# Nanobody substitutions against a Methanoregula death-on-curing toxin

The target was a type II toxin-antitoxin system death-on-curing family toxin from unclassified Methanoregula, or possibly one domain of it.

Target sequence: MKAGILSEKEITAREIIEIHADILRDFGGTSGIRDTGTLDYVIYQVNRSRKVIRKSSIILHGIATGHPFVDGNKRTAFVAADNLVRDQGYLISATDEEVVSFMIEVAEYKHTRESVETWLKEKTGL

Starting nanobody, numbered sequentially along the chain: EVQLQESGGGLVQAGGSLRLSCAASGSISSALAMGWYRQAPGKQREVVAVILKSGRINYVDSVKGRFTISRDNAKNTVYLQMNSLKPEDTAVYYCNVRWSDDVDDGEWGKGTLVTVSS

The predicted pose of the binder on its target:
Amino acid sequence: MKAGILSEKEITAREIIEIHADILRDFGGTSGIRDTGTLDYVIYQVNRSRKVIRKSSIILHGIATGHPFVDGNKRTAFVAADNLVRDQGYLISATDEEVVSFMIEVAEYKHTRESVETWLKEKTGL
Amino acid sequence: EVQLQESGGGLVQAGGSLRLSCAASGSISSALAMGWYRQAPGKQREVVAVILKSGRINYVDSVKGRFTISRDNAKNTVYLQMNSLKPEDTAVYYCNVRWSDDVDDGEWGKGTLVTVSS
């Protein structure tokens, strides 16, 4: 099988938990999952879509607003969405400051999943 | 089905240049996105550069200013000009073409090895 292009790769909770663990290692914070049901719901919804940017918006919005982890939800949300975009052949072209500002807005419920999708389309050029 | 074949890899000393080519067996003029990826031994494949149908180009930060992606629709070919090469650029380089946002609507090349010696 060709790596990372045509497979309908299923995103798993383990992958998101590994990303979260890496973030805490690098940036600190209290480890742990606050709500496994929220994480499972995000994963379920992501794996029902076949569209790259749609999938990334579900991850980003769902983790940033649902807070499945004790700490690091904003960073985990963005890194997971970014990894999926990169794996599927796209790049988010945004400065660190733009990302931080946007993720704060998302976590403050200023964006719907749909407006997150729009932001991702703009920043990838799709 | 379009097939992609990379060429232009090889051994080069640090500071040197290489130009990679990706020849498509069919038209790429309608492709939504085309890009170059690389995979170093023991690492995950990473994106290097992407050129969109609109002409917008995105680079990973580590190659900005050193690498240039371009396309020639008449020749169904995508290029990667790699200048100021560093040992950390050593990897197998893959071409990718995507015709839509669907995860299944793309094609990969076979890869071409680039080795940058110190």

All structures and changes in binding described here came from computation, not experiment.

## Step 1: D101Y, D102S and D104Y

Three CDR3 aspartates were replaced. Asp101 had lain against target Lys51 and hydrogen-bonded backbone to backbone with target Val52, while Asp102 and Asp104 formed salt bridges with target Arg50. The variant was a poorer predicted binder and could not be placed reliably. Removing so much negative charge beside a basic patch was a plausible cause.

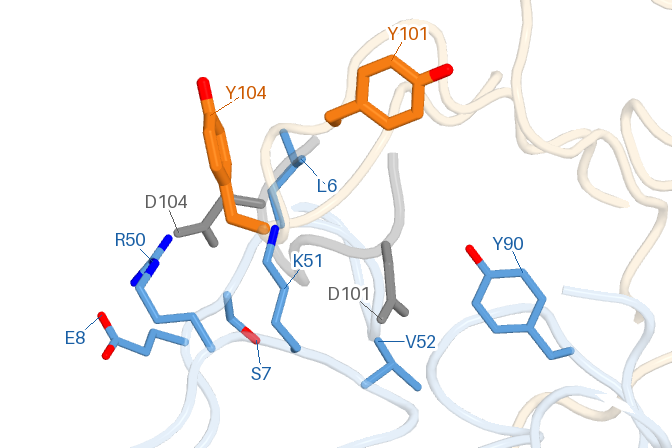
D101Y and D104Y overlaid on the earlier pose near target Arg50, Lys51 and Val52, with old side chains gray, new ones orange and target residues blue. The close-ups each come from a single predicted structure, whose polar contacts are dashed; the text goes by what most predictions agree on, which may be fewer bonds.

## Step 2: D101E

Asp101, beside target Lys51 and Val52, was lengthened by one methylene group. This was predicted to improve binding greatly, and the variant became the working design. Glu101 kept the backbone bond to Val52. Elsewhere, binder Asp102 gained a salt bridge with target Lys51, binder Val50 met target Tyr90, and binder Asn58 bonded to the target's Leu91 backbone. The longer acid may have let the whole nanobody settle more favorably.

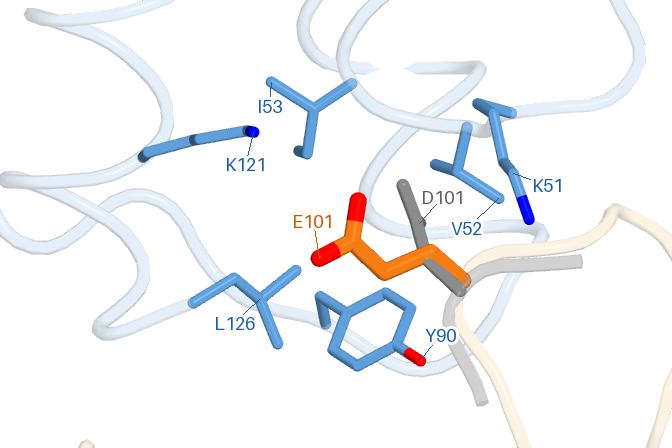
D101E with target Lys51, Val52, Ile53 and Lys121.

## Step 3: L52E, N58L and N96S

In CDR2, Leu52 had rested on target Tyr90 and Gly125, and Asn58 had contacted target Leu91 and hydrogen-bonded to the backbones of Leu91 and Thr124. CDR3 Asn96 only grazed target Gly89. The combination was expected to be a much weaker binder, with no dependable pose. Charging a nonpolar contact or removing the amide's hydrogen bonds could each have contributed.

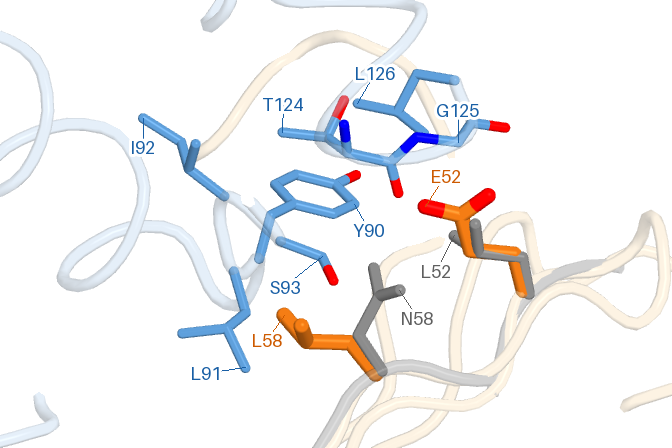
N58L and L52E overlaid on the earlier pose near target Tyr90, Leu91, Thr124 and Gly125.

## Step 4: R56N, N96F and S100I

CDR2 Arg56 had bonded to the backbones of target Glu122 and Lys123 and leaned on Gly125. In CDR3, Asn96 brushed target Gly89, and the Ser100 backbone bonded to target Tyr90. Together the substitutions were predicted to be strongly deleterious, and placement was uncertain. Shorter reach at position 56 and added bulk in CDR3 were possible causes that could not be separated.

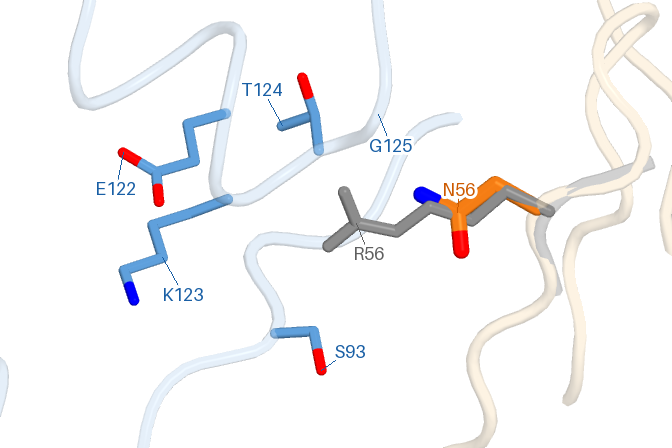
R56N overlaid on the earlier pose near target Glu122, Lys123 and Gly125.

## Step 5: N58Y, S100W and D102W

Aromatic residues replaced Asn58, which bonded to the target backbone at Leu91 and Thr124, Ser100, whose backbone bonded to target Tyr90, and Asp102, which paired with target Arg50 and Lys51. The result was a far poorer predicted binder without a credible pose. The rings may have crowded the interface while displacing useful polar groups.

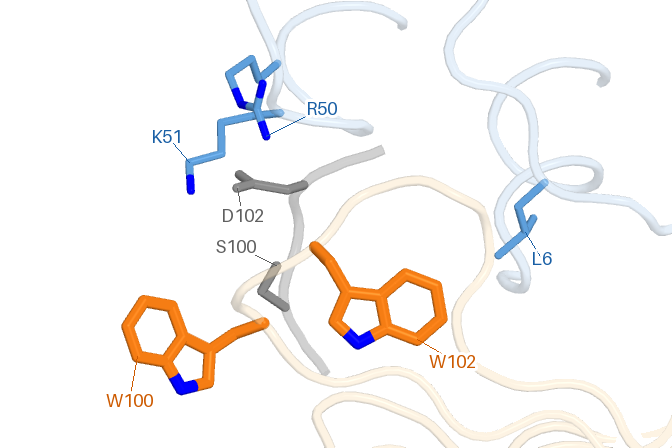
D102W and S100W overlaid on the earlier pose near target Leu6, Arg50 and Lys51.

## Step 6: L52I, R98N and G106Q

Leu52 had touched target Tyr90 and Gly125. CDR3 Arg98 had contacted target Tyr90 and bonded to both the side chain and backbone of Gln88, whereas binder Gly106 had no lasting contact. The set was predicted to be beneficial and was carried into the working design.

Ile52 additionally reached the target's C-terminal Leu126, Asn98 preserved the Gln88 bonds and Tyr90 contact, and Gln106 skimmed Gln88. Framework Tyr37 traded its bond to the target backbone at Arg86 for bonds at Asp87 and Gln88, and framework Val47 met target Gly89. The binder's Ser100 bond to Tyr90 and Asp102 bridge to Lys51 disappeared. A closer fit around the target's Gly89 loop may have outweighed those losses, but no single substitution could be credited.

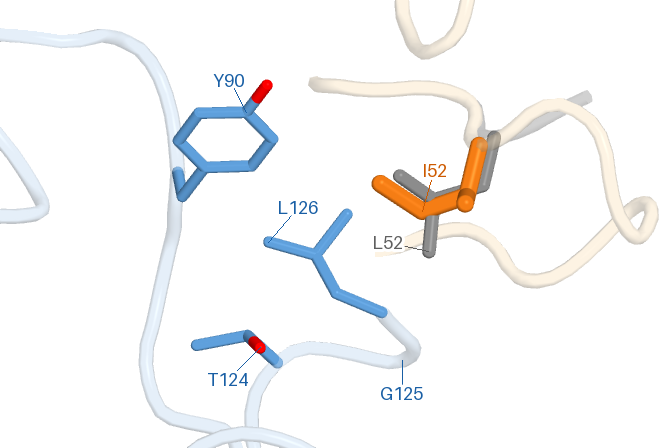
L52I with target Tyr90, Gly125 and Leu126.

## Step 7: D102W

Asp102, which lay against target Arg50 and formed a salt bridge with it, became tryptophan. On its own, this was predicted to impair binding severely, and no reliable pose emerged. An indole can stack on arginine, but here it apparently could not replace a compact, negatively charged partner.

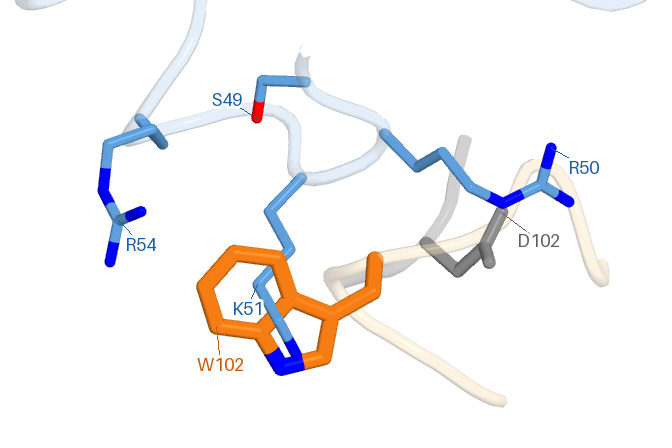
D102W overlaid on the earlier pose near target Arg50, Lys51 and Arg54.

## Step 8: I52F

Phenylalanine replaced Ile52, which sat against target Tyr90, Gly125 and Leu126. The variant was expected to be a much weaker binder. Phe52 kept those neighbors and added target Thr124, but binder Tyr37 and Asn58 lost their bonds to the target backbone at Asp87 and Leu91, respectively. The larger ring may have wedged the surfaces apart.

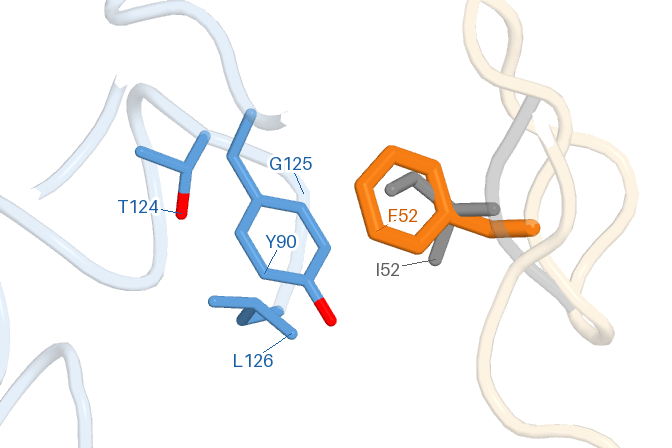
I52F with target Tyr90, Thr124, Gly125 and Leu126.

## Step 9: N58L, N98I and E101Y

Asn58 had bonded to the target backbone at Leu91 and Thr124, and Asn98 to target Gln88. Glu101, besides contacting target Lys51 and Val52, had by now formed a salt bridge with target Lys121. Replacing all three was predicted to be highly deleterious and left the pose unresolved. Greater hydrophobicity probably could not compensate for the missing amides and charge.

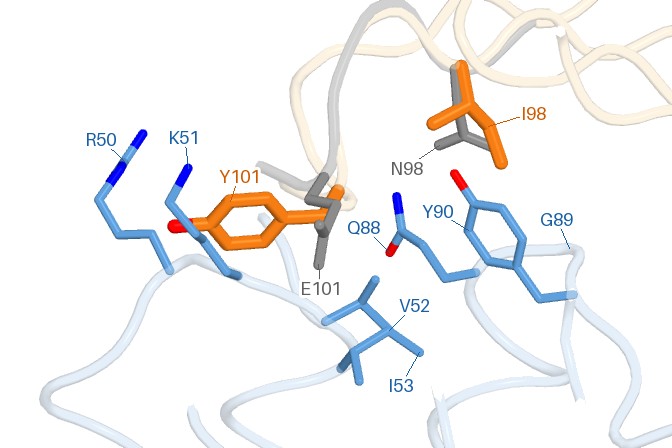
E101Y and N98I overlaid on the earlier pose near target Lys51, Val52, Gln88 and Tyr90.

## Step 10: N98Y

Asn98, hydrogen-bonded to target Gln88 and resting on Tyr90, became tyrosine. This gave a far poorer predicted binder with no trustworthy placement. Since the long arginine had also fitted here, size alone was an unlikely explanation. A rigid ring may have been unable to present a polar group to Gln88 as arginine and asparagine did.

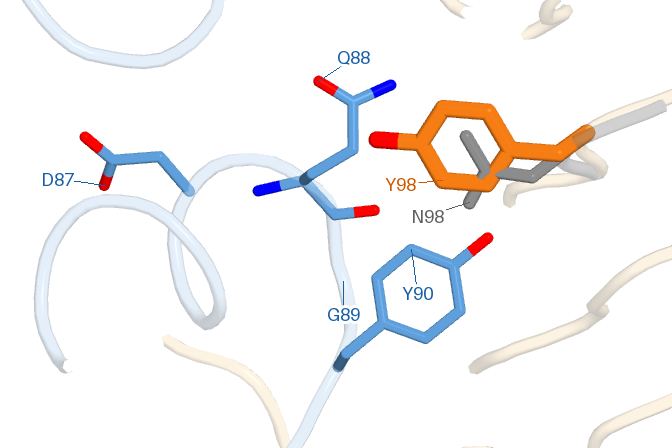
N98Y overlaid on the earlier pose near target Gln88, Gly89 and Tyr90.

## Step 11: N58K

Lysine replaced Asn58, the binder's link to the target backbone at Leu91 and Thr124. The substitution was predicted to impair binding sharply, and the complex could not be modelled with confidence. Lysine is longer and cannot accept hydrogen bonds through its side chain, and its charge may have been unwelcome near target Lys123.

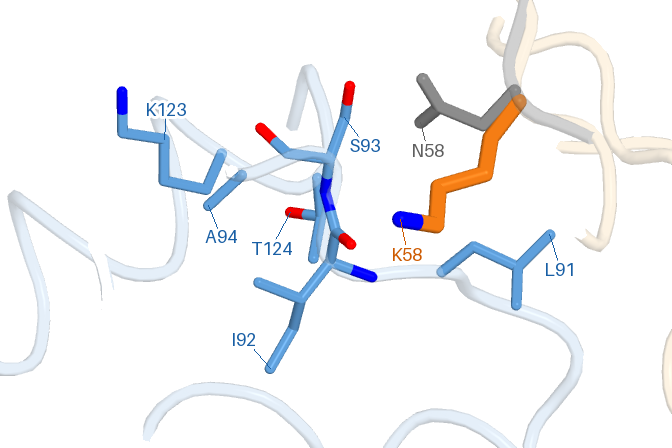
N58K overlaid on the earlier pose near target Leu91, Lys123 and Thr124.

## Step 12: I52D

Ile52, in contact with target Tyr90, Gly125 and Leu126, became aspartate. A much weaker binder was expected from this change, and its position on the target was uncertain. Burying a carboxylate against a largely nonpolar surface was probably costly. Taken with I52F, this suggested a preference for a medium-sized aliphatic residue.

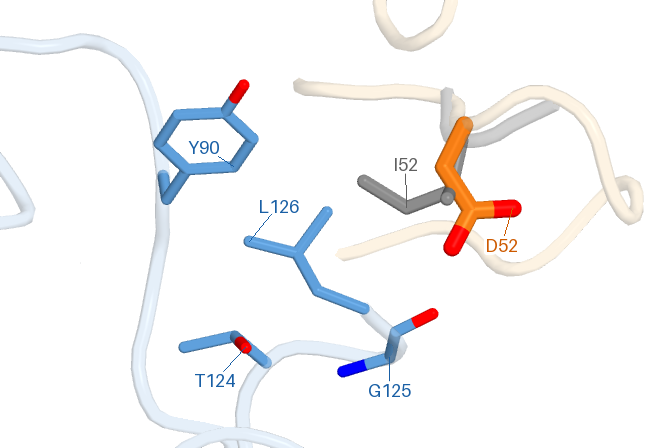
I52D overlaid on the earlier pose near target Tyr90, Gly125 and Leu126.

## Step 13: N58S

Asn58, with its bonds to the target's Leu91 and Thr124 backbone, was shortened to serine. The variant was a poorer predicted binder. Ser58 still touched Leu91 but made neither hydrogen bond, probably because its hydroxyl fell short. The penalty was smaller than with lysine, consistent with a site that tolerated a small neutral residue more readily than a long charged one.

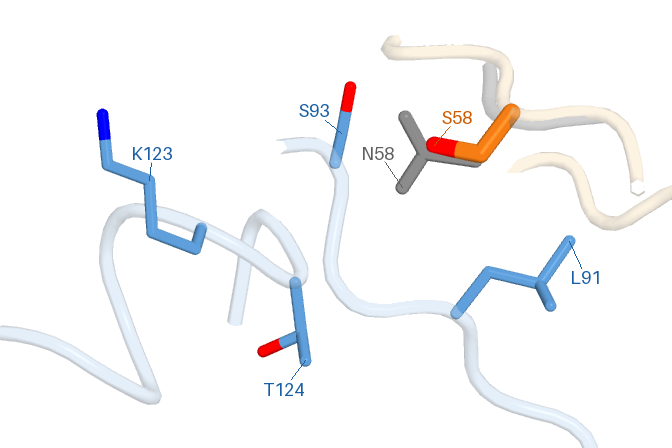
N58S with target Leu91, Ser93 and Thr124.

## Step 14: E101L

Leucine replaced Glu101, which contacted target Lys51, shared a backbone bond with Val52 and paired with Lys121. This was predicted to be strongly deleterious, and no convincing pose was found. Leucine could in principle have kept the backbone bond, so the loss pointed to the carboxylate. Given the earlier advantage over aspartate, both charge and reach appeared to matter.

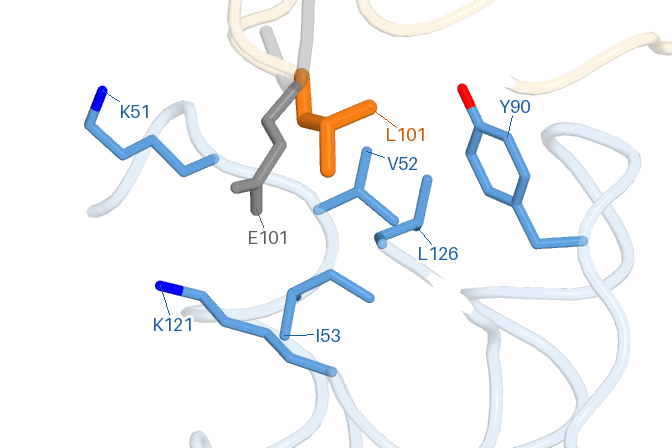
E101L overlaid on the earlier pose near target Lys51, Val52 and Lys121.

## Step 15: R56F

Arg56, then bonded to the backbone of target Glu122 and lying on Gly125, became phenylalanine. The substitution was predicted to improve binding and joined the working design. Phe56 lay across target Ser93, Thr124 and Gly125. Binder Ser54 gained a bond to the target's Gly125 backbone, Asn98 bonded to target Tyr90, and Glu101 met target Ile53. Binder Tyr37 and Asn58 lost their bonds to target Asp87 and Thr124, respectively. A flat ring probably covered these small residues better than a flexible, charged chain.

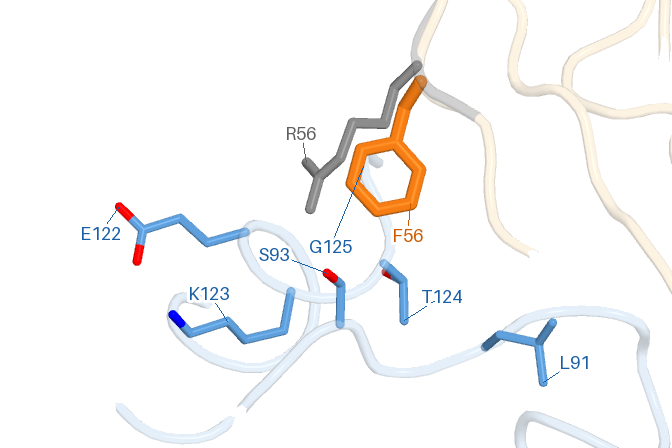
R56F with target Ser93, Thr124 and Gly125.

## What the predictions favor for this target

The best design carried L52I, R56F, R98N, D101E and G106Q. It was a far better predicted binder than the starting nanobody, with a confidently modelled interface.

Final sequence: EVQLQESGGGLVQAGGSLRLSCAASGSISSALAMGWYRQAPGKQREVVAVIIKSGFINYVDSVKGRFTISRDNAKNTVYLQMNSLKPEDTAVYYCNVNWSEDVDDQEWGKGTLVTVSS

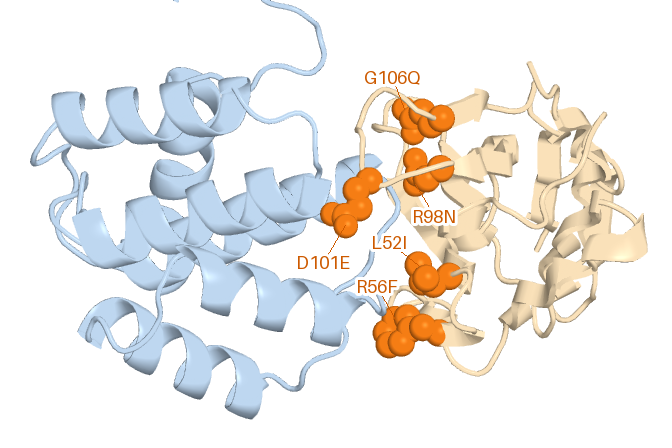
The final complex, with the target pale blue, the binder pale orange and side chains that differ from the start as orange spheres.

The predictions favored an acidic CDR3 facing the target's basic residues: glutamate at binder position 101 for Lys121, and aspartates at 102 and 104 for Arg50, although 104 was never tested alone. The backbones of binder Glu101 and Val103 also bonded to target Val52 and Arg50, respectively.

Along the target's Gln88 to Leu91 stretch, they favored asparagine at binder positions 98 and 58, supported by framework Tyr37 and Val47. Asn58 retained only its packing against Leu91 in the final model, so hydrogen bonding may not fully explain that preference.

At the target's C-terminus, the preferred partners were a medium aliphatic residue at binder position 52, against Tyr90 and Leu126, and an aromatic ring at 56, over Thr124 and Gly125. The changes to avoid were charge or a ring at 52, lysine or serine at 58, tyrosine at 98, and hydrophobic replacements for the acids at 101 and 102.